# A nanobody against a tetracycline repressor-like domain

The target is the tetracycline repressor-like C-terminal domain-containing protein of Bosea vaviloviae.

Target sequence: MGITRSSFYNAFESREAMFMEALERYLERSPDRALAVVPPEGSVCALITATFKTVCQSLARDVDAKGCLAVNSVGALCNVDAELGPKVAAHMVERLGRIETLLGVAVARGELPHDTDIAATALTLKTFLVGLNVMAKVAPDRAALWSAAGAMLASFGILRESVTREA

Starting nanobody: QVQLQESGGGLVQPGGSLRLSCAASGRTDGISSASWFRQAPGKEREFVAVAILSIGRTFYADSVQGRFTVSRDDAKNTVYLQMNSLKPEDTAVYYCAITRRLGPIDSETYWGQGTQVTVSS

Predicted complex (target, then binder):
Amino acid sequence: MGITRSSFYNAFESREAMFMEALERYLERSPDRALAVVPPEGSVCALITATFKTVCQSLARDVDAKGCLAVNSVGALCNVDAELGPKVAAHMVERLGRIETLLGVAVARGELPHDTDIAATALTLKTFLVGLNVMAKVAPDRAALWSAAGAMLASFGILRESVTREA
Amino acid sequence: QVQLQESGGGLVQPGGSLRLSCAASGRTDGISSASWFRQAPGKEREFVAVAILSIGRTFYADSVQGRFTVSRDDAKNTVYLQMNSLKPEDTAVYYCAITRRLGPIDSETYWGQGTQVTVSS
């Protein structure tokens, strides 16, 4: 089977486009997608709490330990693939910015102190989400992941008990 | 009690610009943020932008980033939304929302009655 140089080049361009479309479709359905929505009213901290709980529940149901496409793509592609690596990184940075928005609104609504370090807290939350996805692949008790996430959220004053009781 | 009046909506062609205004009156002490939301027919109200006064920062929904800008005139108790490069998808009723901080972990949100923005050929 002969592959011309033009055919080979087109196959790589098509594969990149297909991967980025698959990633975008995955992110539209991800368990943390609620972090893209600023609630018009109500508790932002409750939204964050519920989202971490949903993420942990989703990881507990992932019997094949497939994990998160976006998180797995960071490990495989960033600083390795010149075309896809920067695009995957941009999606991760965009999602960090959404968490910063939510934390800013939480401060404005009086849920968190005026002096909350929004950037550091957002990075901590995002780092923890990444860590949950990685640890779910090796952790024998995925319910313990929610216990860890709950403790982390409590340490920042974000955890809301009404959401935890419904769990 | 905070009363809000939005203005500046209208009909505009794609690629055009509008500036919305939100004038606050009444009890304006303790305002911690001013936000813009929008609602298209048959859809839920969605976030557009927020100015957080206590930290001097603004944030935007992904769909409007780089096209919309929030500003304010403190002397007039007015917040603005400058909308550039408008698209048909921006067609909606636009609502201003003001949050007053009532205590360390408590607040109230007040809403205007909305102003229609229509982007169509």

The site covers the target's helical stretch from Glu94 to Arg109, the loop after it, and the loop from Val38 to Ser43. Numbering is sequential along each chain, with no antibody scheme. Every structure and every verdict on binding here is computed, not measured. Each round edits the baseline, the best nanobody so far.

## The CDR loops along the helix

Problem: Round 1 makes Ser32Arg + Ser54Leu + Gly103Glu, one edit per CDR. Ser32 packs against target Ala108 and hydrogen-bonds to its backbone, Ser54 grazes target Val107 and His114, and Gly103 has no steady partner. What do larger side chains do?

Solution: They are expected to reduce affinity sharply, and no reliable binding pose emerges. The blame cannot be divided among them.

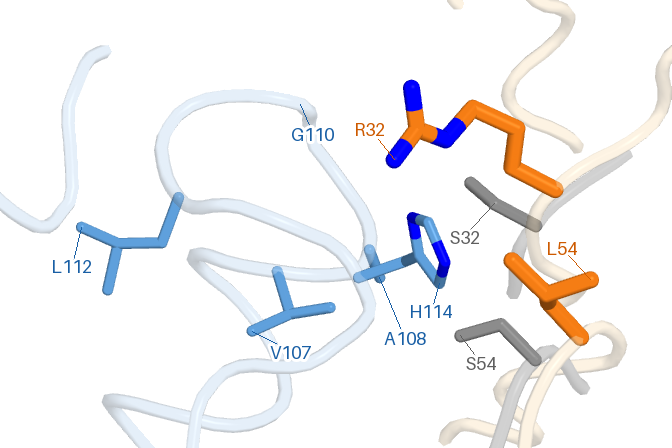
Ser32Arg + Ser54Leu near target Val107, Ala108 and His114, with old side chains gray, new ones orange and target residues blue. Dashes in these pictures mark polar contacts in a single prediction; a bond that most other predictions lack is treated as absent in the text.

Problem: Round 2 tries Ser33Arg in CDR1, where serine only brushes target Ala108. How does arginine fare?

Solution: A large drop in affinity is expected, with no dependable pose. A long cation may lack room here, or be repelled by target Arg109.

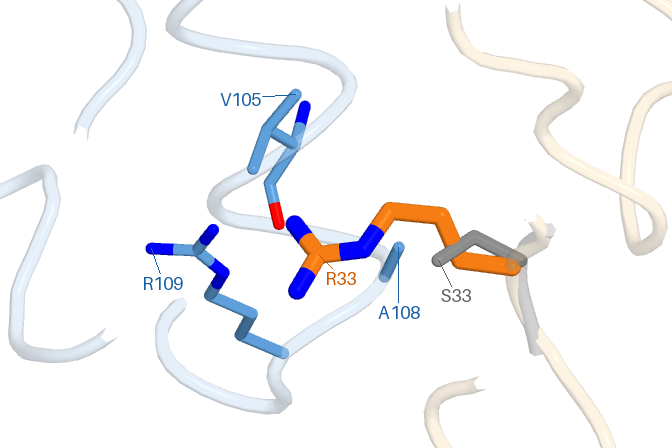
Ser33Arg, overlaid on the baseline pose, near target Val105, Ala108 and Arg109.

Problem: CDR2's Phe59 lies against target Glu100 and Thr101. What follows from Phe59Val in round 3?

Solution: This edit is expected to reduce affinity greatly, leaving the pose uncertain. Valine is probably too short to cover the helix as the ring does.

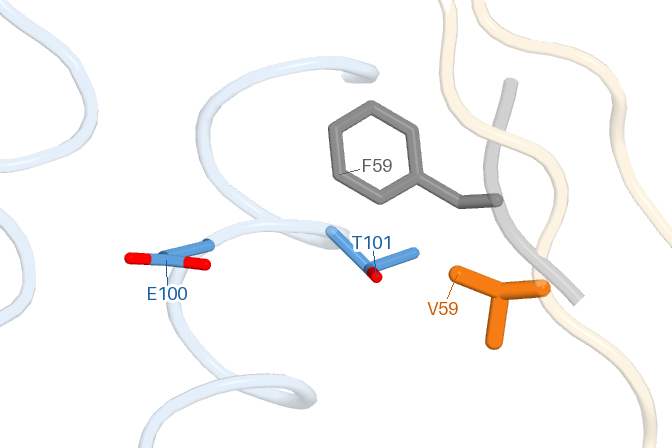
Phe59Val beside target Glu100 and Thr101.

Problem: Round 4 makes Pro104Tyr in CDR3, where proline grazes target Gly110. Does an aromatic ring suit this spot?

Solution: Expected affinity falls steeply, and the nanobody finds no convincing placement. Proline may shape the loop, or tyrosine may be too bulky.

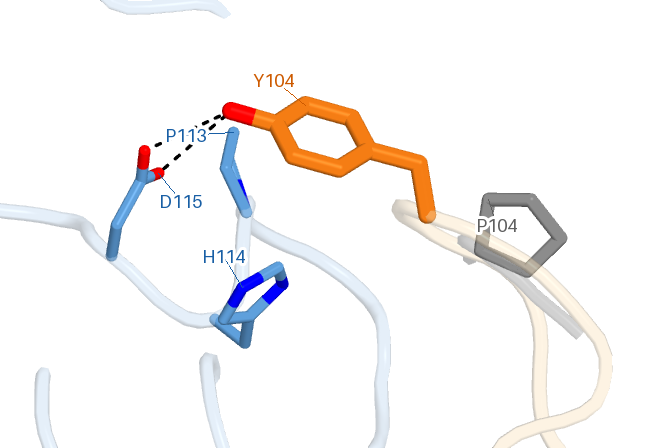
Pro104Tyr near target Pro113, His114 and Asp115.

## Around the end of the helix

Problem: Round 5 makes Ser32Trp, replacing the serine that bonds to and rests on target Ala108. What happens?

Solution: Tryptophan is expected to enhance affinity and joins the baseline. It hydrogen-bonds to the backbone of target Val107 and Ala108 and packs against Ala108 and His114. Binder Ser33 also bonds to Ala108, and binder Arg45 reaches target Pro40. These gains seem to outweigh losing two CDR3 packing contacts and the salt bridge from binder Arg57 to target Glu100.

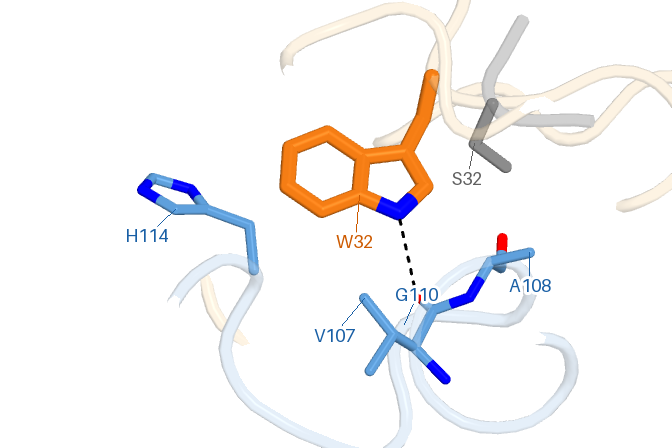
Ser32Trp among target Val107, Ala108, Gly110 and His114.

Problem: Round 6 combines Trp32Tyr + Ile55Arg + Ser107Thr. Trp32 holds the contacts just described, CDR2's Ile55 leans on target His114, and CDR3's Ser107 bonds to the backbone of target Arg109. Which way does the prediction move?

Solution: The trio is expected to enhance affinity and is carried forward. Tyr32 retains the packing and the bond to target Val107, though not that to Ala108, while Thr107 preserves serine's bond. Arg55 adds a hydrogen bond to target His114, a plausible but unisolated source of the gain.

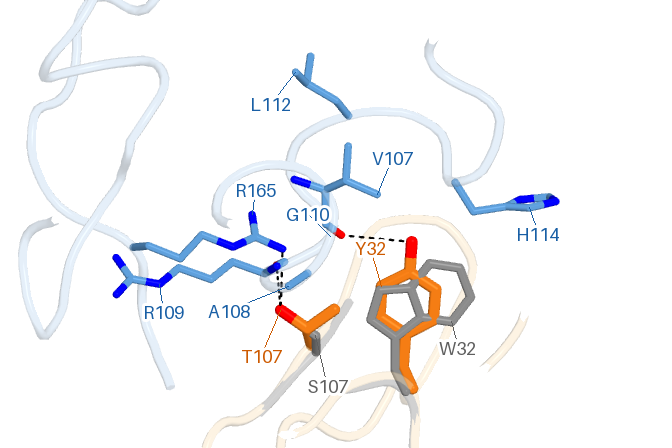
Trp32Tyr + Ser107Thr near target Val107, Ala108, Arg109 and His114.

Problem: Round 7 tries Ser54Leu + Arg101Pro + Thr109Asn. Ser54 skims target His114, while in CDR3 Arg101 skims target Gly110 and Thr109 has no steady contact. How do edits at such light contacts fare?

Solution: Much weaker binding is expected, without a trustworthy pose. Proline could distort CDR3, but Ser54Leu, shared with round 1, is also suspect.

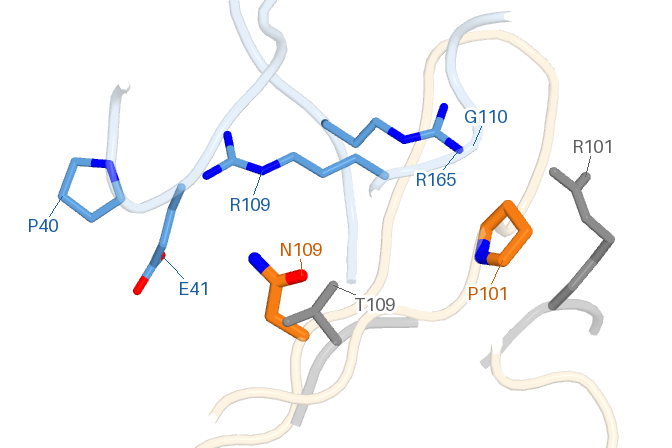
Arg101Pro + Thr109Asn, overlaid on the baseline pose, near target Pro40, Glu41, Arg109 and Gly110.

Problem: Round 8 makes Tyr32Arg + Arg57Ser + Phe59Leu. Tyr32 touches target Val107, Ala108 and His114, and CDR2's Arg57 rests on target Ile118. Phe59 now spans target Glu100, Thr101, Gly104 and Ile118. What is the result?

Solution: The set is expected to reduce affinity severely, and the pose becomes unreliable. Removing two rings and shortening Arg57 probably strips away too much packing.

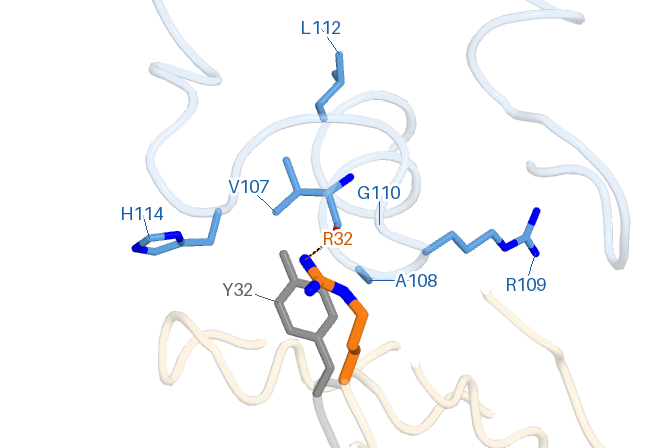
Tyr32Arg near target Val107, Ala108 and His114.

## CDR2 and the base of CDR1

Problem: In round 9, Ser54His + Phe59Tyr alters the light touch on target His114 and the ring across the helix. Does the added polar bulk matter?

Solution: The pair is expected to reduce affinity. Both positions keep their partners, so the contacts do not explain the decline.

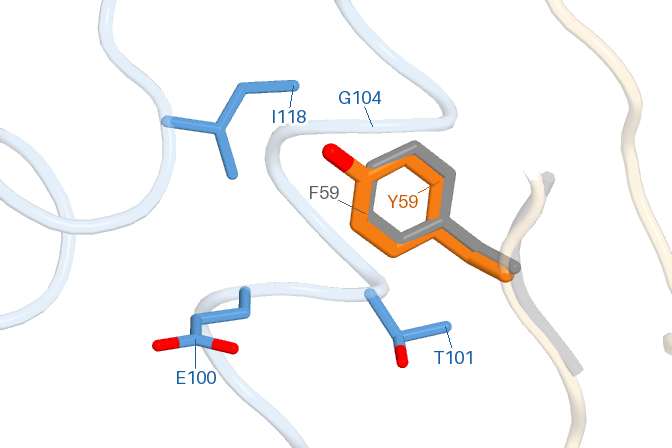
Phe59Tyr against target Glu100, Thr101, Gly104 and Ile118.

Problem: Round 10 makes Ile52Leu + Glu108Ile. CDR2's Ile52 packs against target Val107 and Ala108, whereas CDR3's Glu108 has no steady partner. What changes?

Solution: Lower affinity is expected. Leu52 touches the same residues and Ile108 finds none. Leucine's different branching may fit less snugly, though either edit could be responsible.

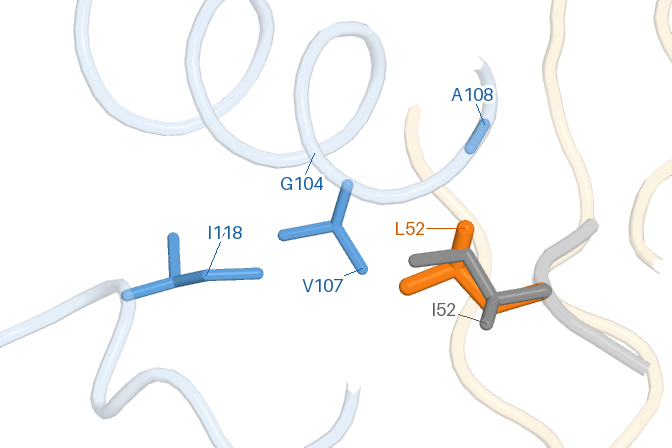
Ile52Leu beside target Gly104, Val107, Ala108 and Ile118.

Problem: CDR1's Ala34 makes no steady contact with the target. What does Ala34Met do in round 11?

Solution: It is expected to reduce affinity substantially, although methionine also lacks a partner. Binder Phe59 leaves target Glu100, while binder Tyr60 and Thr99 gain contacts with target Thr101 and Arg109, respectively. The effect appears indirect, perhaps a shift in the loops.

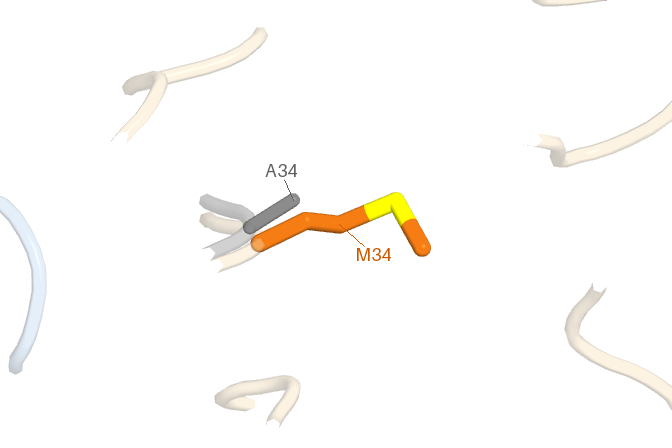
Ala34Met, with no target residue close enough to draw.

Problem: Round 12 pairs Ser33Gly + Ala34Met. Ser33 packs against target Ala108 and bonds to its backbone, and Ala34 has no steady partner. What do they do together?

Solution: Together they are expected to enhance affinity, and both enter the baseline. Gly33 forms a backbone-to-backbone hydrogen bond with target Ala108. Binder Phe37 and Val50 gain packing on target Pro39 and Val105, respectively. Binder Tyr32 trades target Val107 and His114 for Gly110, and binder Arg45 leaves target Pro40. Only glycine separates this from round 11, so its small size or flexibility may accommodate Met34. Glycine alone is untested.

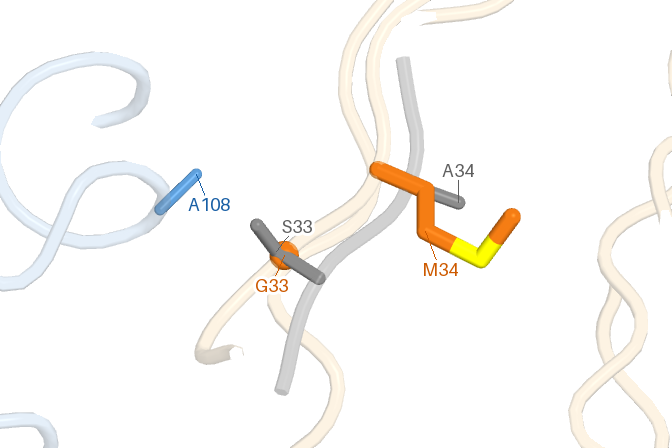
Ser33Gly + Ala34Met near target Ala108.

Problem: Round 13 makes Ile52Leu + Arg57Met. Ile52 now covers target Gly104, Val107 and Ala108, and Arg57 lies on target Ile118. How do the hydrophobic replacements fare?

Solution: A large loss of affinity is expected, even though both keep their partners. Binder Tyr32 returns to target Val107 and His114, but binder Phe37, Val50 and Arg55 each lose a packing contact, suggesting a less favorable seating.

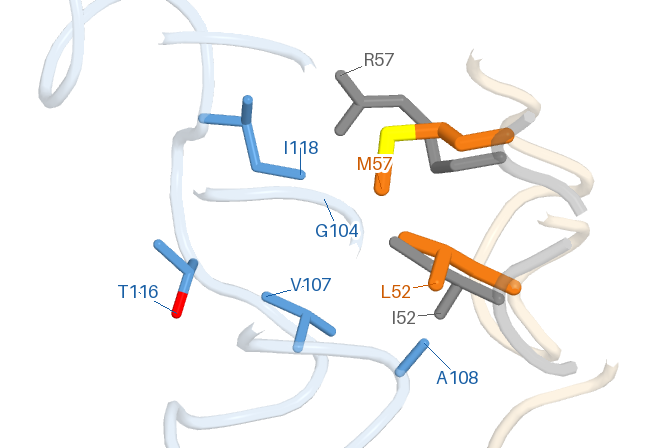
Ile52Leu + Arg57Met near target Gly104, Val107, Ala108 and Ile118.

Problem: Round 14 tries Tyr32Phe + Phe59Val. Tyr32 rests on target Ala108 and Gly110, and Phe59 bridges the helix and target Ile118. What should we predict?

Solution: These edits are expected to reduce affinity heavily, with no credible pose. Phe59Val does this alone in round 3, so little can be inferred about Phe32.

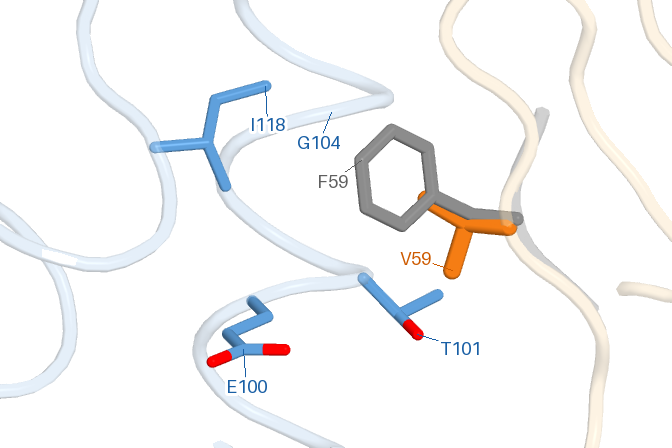
Phe59Val, overlaid on the baseline pose, by target Glu100, Thr101, Gly104 and Ile118.

Problem: Round 15 makes Ile52His, opposite target Gly104, Val107 and Ala108. How does an imidazole fit?

Solution: Expected affinity plunges, and the pose is no longer well defined. A flat, polar ring probably matches this nonpolar patch poorly.

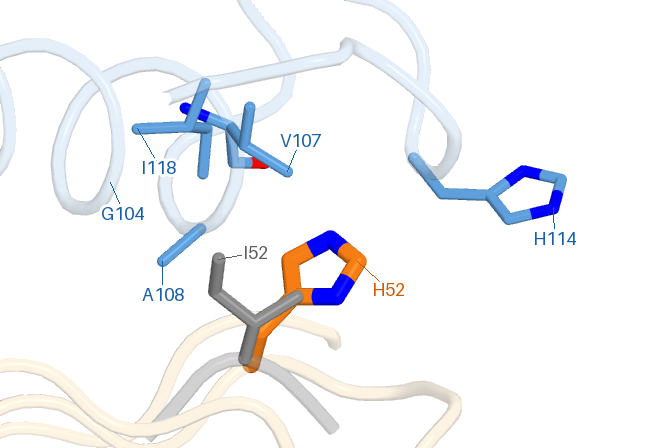
Ile52His near target Gly104, Val107 and Ala108.

## CDR3 and its neighbors

Problem: Round 16 combines Gly33Ile + Arg55Ser + Thr99Glu. Gly33 bonds to target Ala108, Arg55 packs against target His114, and CDR3's Thr99 against target Arg109. What is the net effect?

Solution: The combination is expected to reduce affinity drastically and yields no reliable pose. Glutamate might complement target Arg109, but isoleucine may crowd the helix and serine may fall short of His114. No edit is isolated.

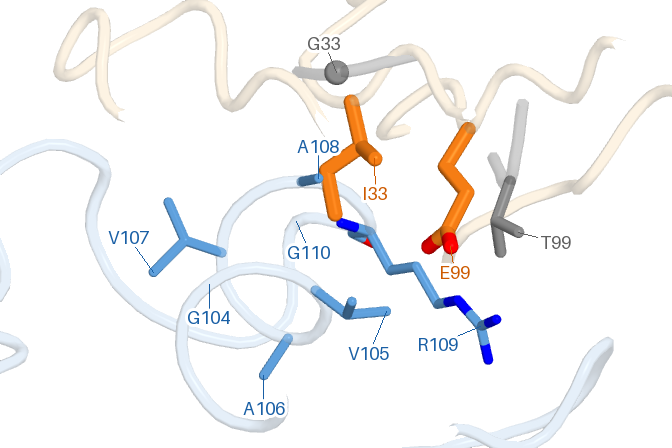
Thr99Glu + Gly33Ile, overlaid on the baseline pose, near target Val105, Ala108 and Arg109.

Problem: Round 17 makes Arg101Ala + Ile105Phe in CDR3. Arg101 bonds to the backbone of target Gly110 and sits near the like-charged target Arg160, which Ile105 packs against. Where does this leave the design?

Solution: Affinity is expected to stay about the same, so the baseline stands. Ala101 bonds backbone to backbone with target Arg109 and touches Glu111, while Phe105 covers target Arg160, Glu161 and Ser162. The gains may simply offset the lost bond.

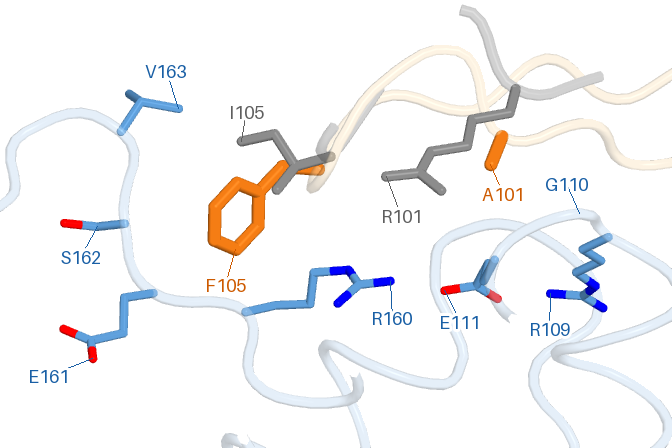
Ile105Phe + Arg101Ala near target Arg109, Glu111, Arg160, Glu161 and Ser162.

## What this target wants

The best design comes from round 12 and carries Ser32Tyr + Ser33Gly + Ala34Met + Ile55Arg + Ser107Thr. Its interface is confidently modelled, and it is expected to enhance affinity greatly over the start.

Final nanobody: QVQLQESGGGLVQPGGSLRLSCAASGRTDGIYGMSWFRQAPGKEREFVAVAILSRGRTFYADSVQGRFTVSRDDAKNTVYLQMNSLKPEDTAVYYCAITRRLGPIDTETYWGQGTQVTVSS

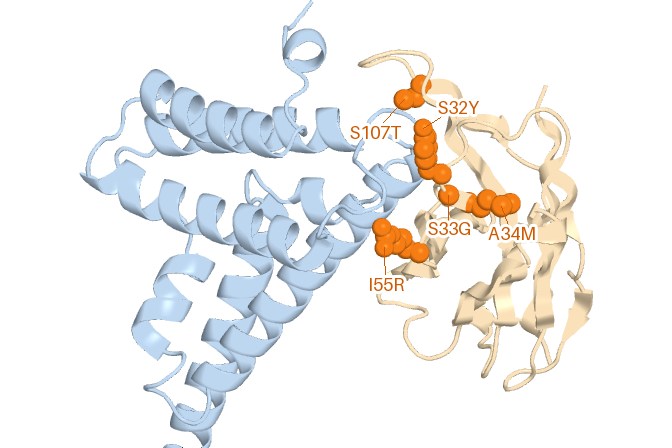
The final complex, with the target pale blue, the binder pale orange and side chains that differ from the start as orange spheres.

The predictions favor nonpolar cover for the target helix, with binder Phe59 across Glu100, Thr101, Gly104 and Ile118, and binder Ile52 against Gly104, Val107 and Ala108. At the helix end they favor tyrosine or tryptophan at binder position 32, and Gly33, paired with Met34, bonding to target Ala108.

The favored design also sets binder Arg55 against target His114 and binder Arg57 against target Ile118. Its framework contributes contacts that no edit tests directly: Phe37 and Trp111 on target Pro39 to Glu41, Phe47 on target Val38, Thr101 and Val105, and Asp62 in a salt bridge with target Arg98.

In the binder, the predictions disfavor valine at 59, histidine at 52, arginine at 33, tyrosine at 104, and Met34 beside Ser33. Arg32, Leu52 and Leu54 each appear only in combinations predicted to bind more weakly, so they warrant caution.